Target, a bacterial YjbH domain-containing protein: MRILAMGLAVLLTTSAFADRLISIPIGRKLRYKEFRLEGSFEPYQHGLFESYFATGISTAFDLEVRSQRFEGDPGYTTFDLSYNFLSPIADLAPGISTGLLDVTNATDDGRLLYLAITLRKTYSTLDGDVPGDLHLGVTSGHRLQPFIGVSVPFSKNFRIIGEHNGFRLSGGVELGLGQGIATRFFFRGQQGFMSLRWTHSF

Starting binder, a nanobody: EVQLQESGGGLVQAGGSLRLSCAASGSISSFVLMGWYRQAPGKQREVVAVIFNGGIAKYVDSVKGRFTISRDNAKNTVYLQMNSLKPEDTAVYYCNVQKLGSGGEEEWGKGTLVTVSS

Predicted complex (target, then binder):
């Protein structure tokens, strides 16, 4: 029973078991006591390194800690808190989340409130049926900024991701490596990144 | 924590009907979304139908027009009326629910087997 439930949870969540696409928030959450570790590196012009730790702190709330370092500059650390009203059901029901980005006002842009909706759709691939997502929402700060994002699977282990956060286009690919591990290659504006992420349940 | 008990499965010939029931241990008026899922041998569990607290029902294309999901708050029960059954409908059927803020993390029941013979 536990192995089947674990296997089912992995299959239901292999399509990005995260509360963030690339940089936009989304209308899904991590499961309670599930966590994500992620490292991203921008090797070219800025030497940016980002570390992420996210966890489901309850059935409704996720917490994400992000730390950024630039070559030669002091970094900063932000905290995001997310509340999930409803989890998506592929083809039939949306996911809906809200939250606060940068709760502690650690960045110049400061704390932002957001609302995100995720519409999940089942795609037929050669590896079977795999869910993909459309994300829509707004962030609130000095002005309201809409965002949109997509996650389109081509197999159980390969998907294309893309988003626009109101001022910056981002996109790339995600490759599943098994055991909750994935790598991504993506751009954020004109900066290229590679990342490694691991999602696991306590 | 809500416990769910599915019942009403059985053997039926193609073209027949069955009515599945899902009894909940708590009040179903507190759920935002209730649904029926099915899992055929060797296949992944798939959603069949959902009903929102406001009464709106949605169905996957393969069952639209043949299956009807409904709820009875007084009996804390969700139903799936299955008509015009086909051999492809053969599966173990499960119900599941979401409360506001539950993360979709409610446990699955044992399910009820539906077998449709040709």
């Amino acid at each position: 029973m536990r192995i089947l439930a674990m296997g089912l949870a992995v299959l239901l969540t292999t399509s990005a078991f995260a509360d963030r696409l690339i940089s936009i928030p989304i209308g899904r959450k991590l499961r309670y006591k599930e966590f994500r570790l992620e490292g991203s590196f921008e090797p070219y012009q800025h030497g940016l390194f980002e570390s992420y730790f996210a966890t489901g702190i309850s059935t409704a709330f996720d917490l994400e800690v992000r730390s950024q370092r630039f070559e030669g500059d002091p970094g900063y650390t932000t905290f995001d808190l997310s509340y999930n009203f409803l989890s998506p059901i592929a083809d039939l029901a949306p996911g809906i989340s809200t939250g606060l980005l940068d709760v502690t006002n650690a960045t110049d842009d400061g704390r932002l409130l957001y609302l995100a909706i995720t519409l999940r759709k089942t795609y037929s691939t050669l590896d079977g049926d795999v869910p993909g997502d459309l994300h829509l929402g707004v962030t609130s700060g000095h002005r309201l900024q809409p965002f949109i994002g997509v996650s389109v699977p081509f197999s159980k282990n390969f998907r294309i991701i893309g988003e626009h956060n109101g001022f910056r286009l981002s996109g790339g690919v995600e490759l599943g490596l098994g055991q909750g591990i994935a790598t991504r290659f993506f751009f954020r504006g004109q900066q290229g990144f590679m990342s490694l992420r691991w999602t696991h349940s306590f | 924590e809500v416990q769910l008990q599915e019942s009403g499965g059985g053997l039926v010939q193609a073209g027949g009907s069955l009515r599945l029931s899902c009894a909940a241990s708590g009040s179903i008026s507190s759920f935002v979304l209730m649904g029926w899922y099915r899992q055929a041998p060797g296949k992944q569990r798939e959603v069949v139908a959902v009903i929102f607290n406001g009464g709106i029902a949605k169905y996957v294309d393969s069952v639209k027009g043949r299956f009807t999901i409904s709820r009875d708050n007084a009996k804390n029960t969700v139903y799936l009326q299955m008509n015009s059954l086909k051999p492809e409908d053969t599966a173990v059927y499960y119900c599941n629910v979401q409360k506001l803020g539950s993360g979709g993390e409610e446990e699955w029941g044992k399910g009820t087997l539906v077998t449709v013979s040709s």

The site was a patch of target loops and adjoining strand. Binder L33, V47, V50, F52, K58 and V60 covered the nonpolar target residues I89, L92 and A93, while CDR3 ran past target F85, L86 and S87 and reached T59, A60, K29, R31 and Y32. Numbering is sequential along each chain and follows no antibody scheme. All structures and outcomes here were predicted by computation, and none was checked by experiment.

Each mutant was compared with the baseline, the best design so far, initially the starting nanobody.

## Mutant 1: K58W, Q98Y, G101T, G103N

Before these swaps, binder K58 in CDR2 lay against target L92. In CDR3, Q98 rested on target L86 and S87 and hydrogen-bonded to the S87 backbone. The backbone of binder G101 bonded to target T59, A60 and F85, and that of G103 to T59 and S87.

The mutant was predicted to engage the target far less strongly than the baseline did. It had no reliable placement, so contacts could not explain the loss.

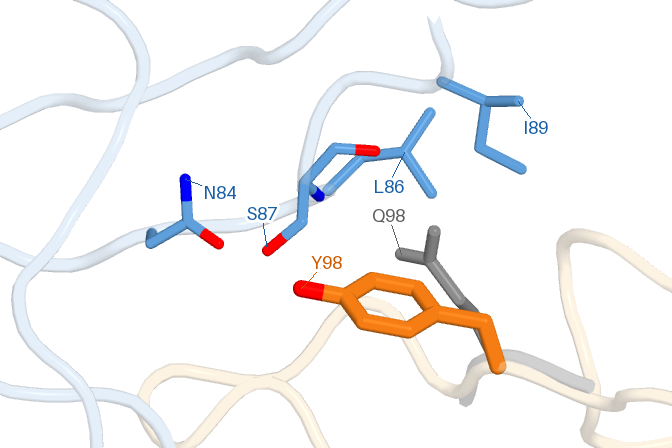
Q98Y near target N84, L86, S87 and I89, with the old side chain gray, the new one orange and target residues blue. Each close-up shows one of several predicted models, with close polar atoms joined by dashes; the discussion ignores those that don't recur across predictions.

## Mutant 2: K58L, Q98S, L100W, S102T

Binder positions 58 and 98 changed again, along with L100, which leaned on target F85, and S102, which grazed target T59. Computed binding was much weaker than the baseline's.

The new L58, W100 and T102 kept their predecessors' partners, but S98 made no lasting contact, and binder F52 and V60 left target A93 and L92. Serine was perhaps too short to replace glutamine, though its effect was not isolated.

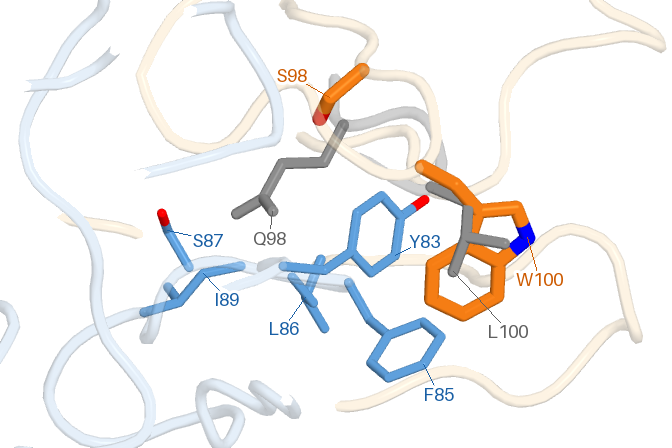
L100W and Q98S beside target Y83, F85, L86, S87 and I89.

## Mutant 3: G101F

This swap put an aromatic ring on binder G101, whose backbone had bonded to target T59, A60 and F85. With G101F present, the binder's predicted hold loosened greatly.

F101 traded those bonds for packing and a backbone hydrogen bond with target Y83, while binder E105 lost its contact with target R31 and its bond to Y32. Glycine allows close approach and unusual backbone angles, and the loop probably relied on one or both.

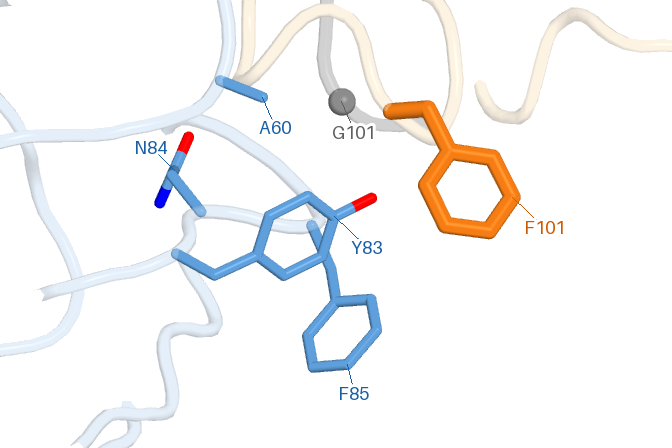
G101F among target A60, Y83, N84 and F85.

## Mutant 4: K58R

Binder K58, lying against target L92, became arginine. Predicted binding went up, and this mutant became the baseline.

R58 kept the packing and added a hydrogen bond to the L92 backbone. Arginine retains lysine's charge but reaches farther and has more hydrogen-bond donors, which likely suited an exposed carbonyl on this target loop.

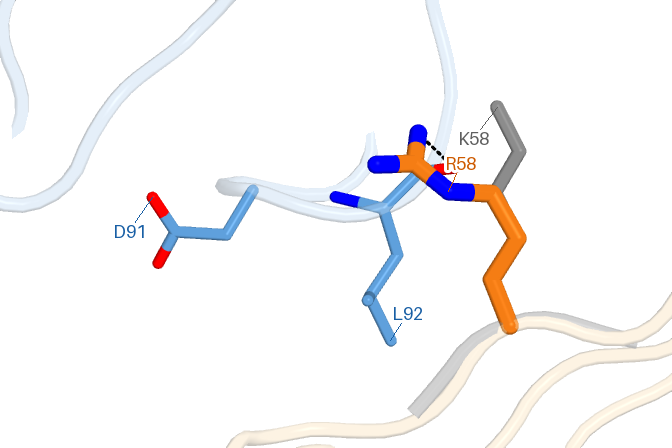
K58R next to target D91 and L92.

## Mutant 5: G101F

Phenylalanine again replaced the binder glycine bonded to target T59, A60 and F85, now with R58 in place. Modelled affinity turned out far lower.

F101 only brushed target T59, A60 and Y83. Binder L100 came away from target F85, and binder E105 lost its salt bridge to target K29. The gain in CDR2 apparently could not offset a disturbed CDR3.

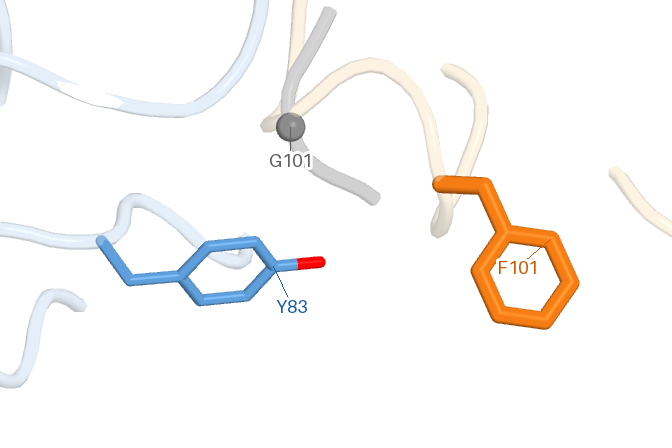
G101F beside target Y83.

## Mutant 6: M34A, R58S, Q98R, G101L

Binder M34 had no regular partner, whereas R58 held target L92, Q98 held L86 and S87, and G101 held T59, A60 and F85. The prediction for these swaps was a much worse binder.

No dependable complex emerged. Losing R58 and G101 was a plausible cause, given the earlier single swaps, but the blame could not be divided.

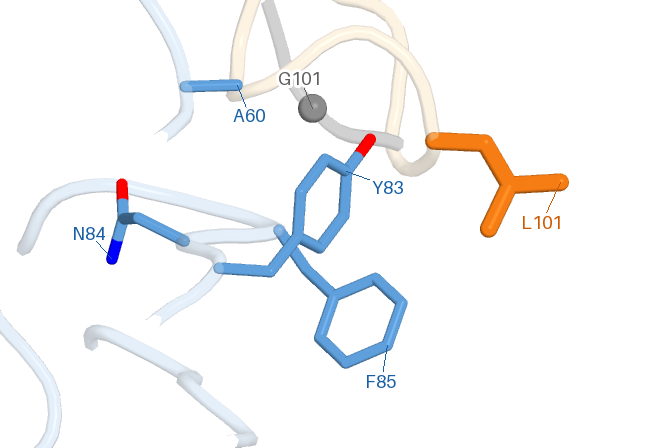
G101L with target A60, Y83, N84 and F85.

## Mutant 7: S102Y

Binder S102, flanked by glycines and only grazing target T59, became tyrosine. The mutant was expected to engage the target far less strongly than the baseline did.

Its placement was too uncertain to read contacts from. A large ring may not have fitted this part of the loop: a residue that touches little can still have little room to grow.

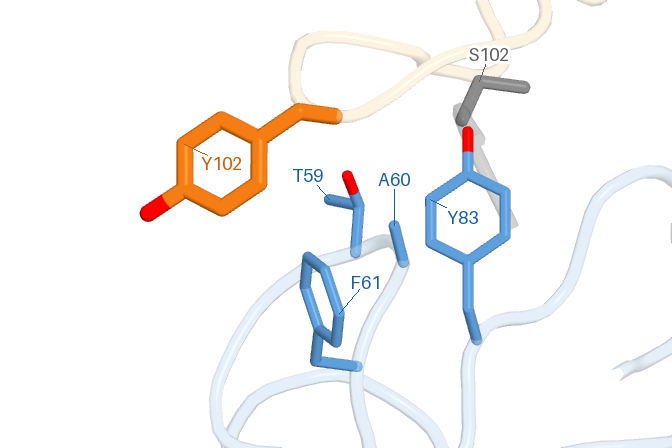
S102Y, overlaid on the earlier pose, near target T59, A60, F61 and Y83.

## Mutant 8: R58F, L100P, G101L, S102A

These swaps replaced binder R58, the partner of target L92, and the CDR3 stretch facing target F85, A60 and T59. Binding was computed to be far weaker than the baseline's.

The mutant found no convincing position on the target. Adding proline and removing glycine both restrict a backbone and may have distorted the loop, although no one swap could be blamed.

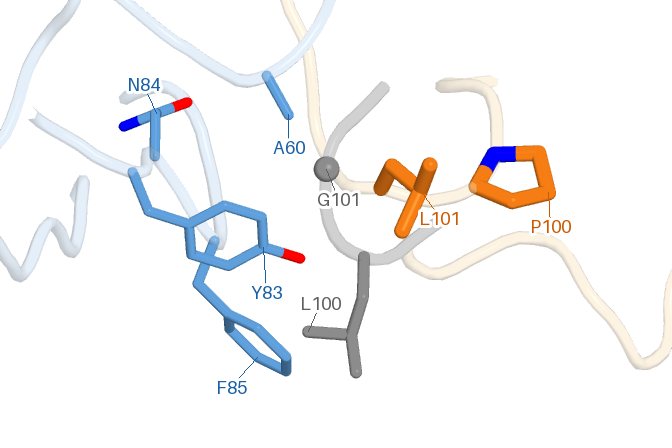
G101L and L100P near target A60, Y83, N84 and F85.

## Mutant 9: Q98R

Binder Q98, which rested on target L86 and S87 and bonded to the S87 backbone, was changed alone. With Q98R present, the predicted hold loosened.

R98 kept the hydrogen bond but lay against target I89 instead. Binder V32 lost target L86, and binder G101 lost its bonds to target T59 and A60. The longer, charged side chain seemed to shift its neighbours, so preserving one bond was not enough.

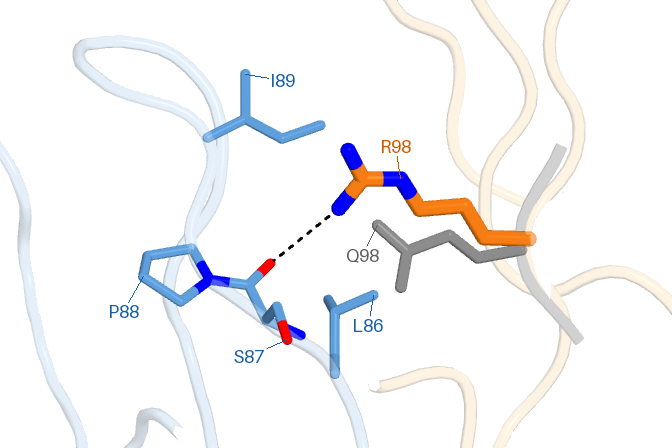
Q98R alongside target L86, S87, P88 and I89.

## Mutant 10: V32I

Binder V32 in CDR1, which sat against target L86, grew by one carbon. Predicted binding stayed about level, and the swap was not kept.

I32 also sat against L86, suggesting that either branched, nonpolar side chain served.

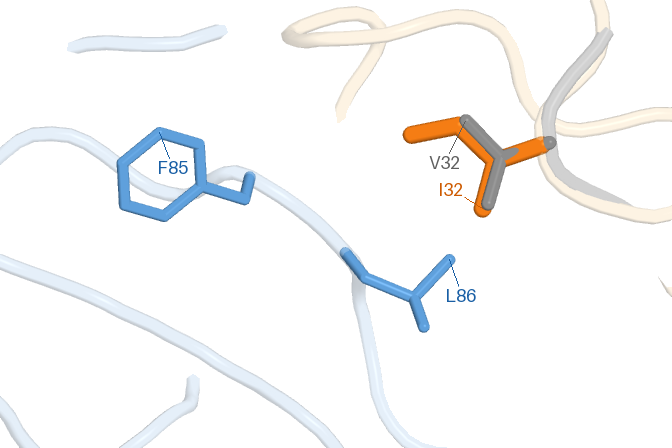
V32I facing target F85 and L86.

## Mutant 11: M34A

Binder M34 in CDR1, which had no persistent target contact, was shortened to alanine. Computed affinity turned out essentially unchanged, and the baseline stood.

A34 likewise found no partner, so the position probably contributed little to the interface.

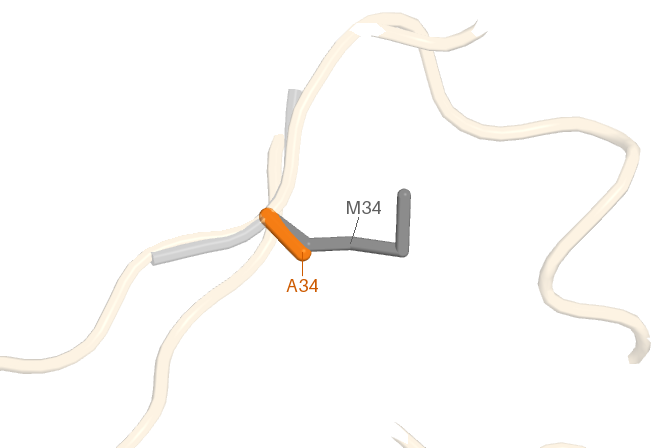
M34A, with no target residue near enough to draw.

## Mutant 12: L33K, S102R, G103W, G104R

Binder L33 covered target L86 and I89. In CDR3, G103 bonded through its backbone to target T59 and S87, which S102 and G104, respectively, touched lightly. Together the swaps gave a much worse binder in the prediction.

The nanobody moved to a different pose. Binder K33 met target H46, R102 formed a salt bridge with target D80 but approached the like-charged R20, and W103 lodged among target residues including L101, N165 and F167. Binder R104 also met F167. The added bulk and charge probably spoiled the original fit, and the new contacts did not compensate.

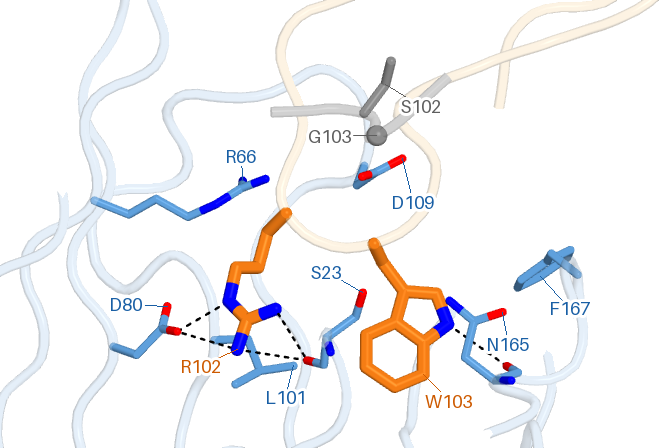
G103W and S102R with target S23, R66, D80, L101, D109, N165 and F167.

## Mutant 13: V32I, Q98R, L100S, S102A

In the baseline, binder V32 and Q98 shared target L86, L100 leaned on target F85, and S102 skimmed target T59. The mutant was predicted to engage the target far less strongly.

There was no trustworthy arrangement to inspect. Q98R alone had cost less, which suggested that the accompanying swaps added to the harm.

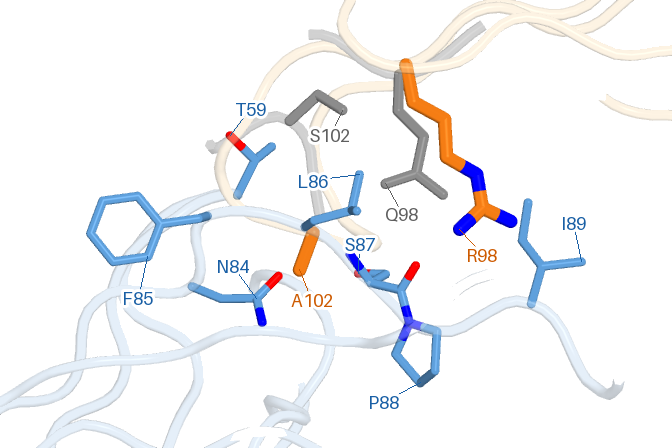
Q98R and S102A, overlaid on the earlier pose, near target T59 and N84 through I89.

## Mutant 14: V32I, K99L, S102G, E105D

Binder V32 sat against target L86, while K99 and S102 lightly touched target F85 and T59, respectively. Binder E105 formed a salt bridge with target K29, lay against R31 and Y32, and bonded to the Y32 backbone. Predicted binding was stronger than the baseline's, and all four swaps were carried forward.

D105 only skimmed target K29 and S87, but the neighbouring binder E106 now made the contacts that E105 had made. Binder R58 gained a bond to the target D91 backbone. The backbones of binder G101 and G103 gained bonds to target Y83 and T59, although G101 lost those to A60 and F85, and L100 left F85. Binder I32 and G102 made only glancing contact, and L99 none that lasted. The benefit may therefore have come from a resettled CDR3, with no single swap identifiable as the cause.

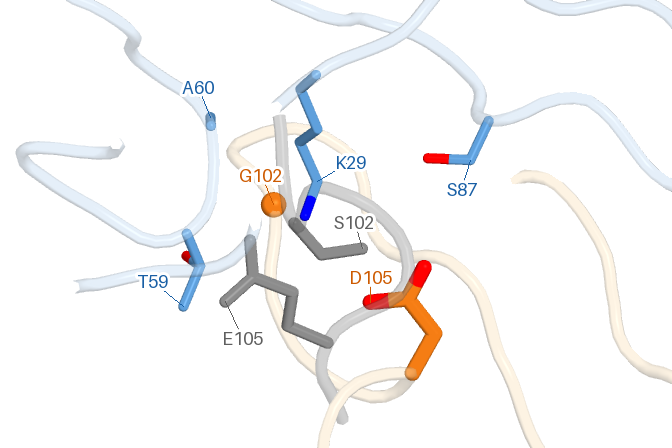
E105D and S102G near target K29, T59, A60 and S87.

## Mutant 15: I32V, G101L, G102S, E106Q

Two swaps reverted binder I32 and G102, which had grazed target F85 and L86, and T59 and A60, respectively. The others replaced binder G101, bonded to target Y83, and E106, the partner of target K29, R31 and Y32. With these present, the modelled hold loosened sharply.

V32 settled back on target L86, S102 still grazed T59 and A60, and the backbone of binder L101 bonded to target T59 instead of Y83. Q106 had no stable contact. Losing the negative charge and losing the glycine at 101 were both plausible causes, which this mutant could not separate.

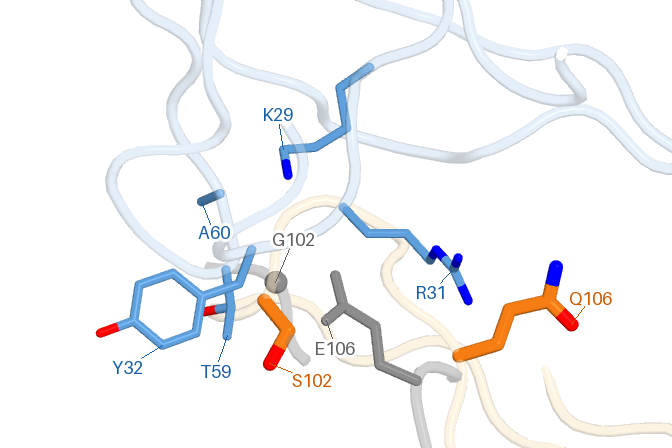
E106Q and G102S with target K29, R31, Y32, T59 and A60.

## What the predictions favored

The best design was mutant 14, which carried V32I, K58R, K99L, S102G and E105D. It had a confidently modelled interface and was predicted to bind far better than the starting nanobody.

Final sequence: EVQLQESGGGLVQAGGSLRLSCAASGSISSFILMGWYRQAPGKQREVVAVIFNGGIARYVDSVKGRFTISRDNAKNTVYLQMNSLKPEDTAVYYCNVQLLGGGGDEEWGKGTLVTVSS

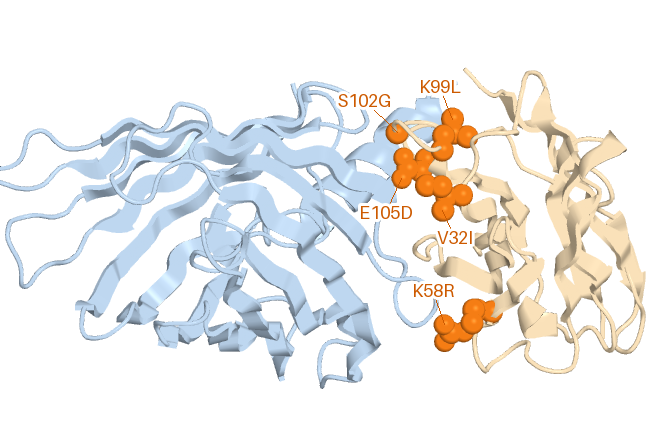
The final complex, with the target pale blue, the binder pale orange and the side chains that differ from the start as orange spheres.

The predictions favored a nonpolar binder surface, formed by L33, V47, V50 and F52, over target L86, I89, L92 and A93. Beside it they favored side chains that both packed and hydrogen-bonded to the target backbone: arginine at binder position 58 for target D91 and L92, and glutamine at 98 for target L86 and S87. In CDR3 they favored a glycine-rich stretch, with G101 and G103 offering their backbones to target Y83 and T59, followed by a glutamate, finally E106, facing target K29, R31 and Y32.

Binder position 32 accepted valine or isoleucine, and 34 methionine or alanine. The changes the predictions argued against most directly were aromatic bulk at binder 101 or 102 and arginine at 98. Replacing L33 or G103, shortening Q98 and neutralizing E106 also looked best avoided, although that evidence came only from combined swaps.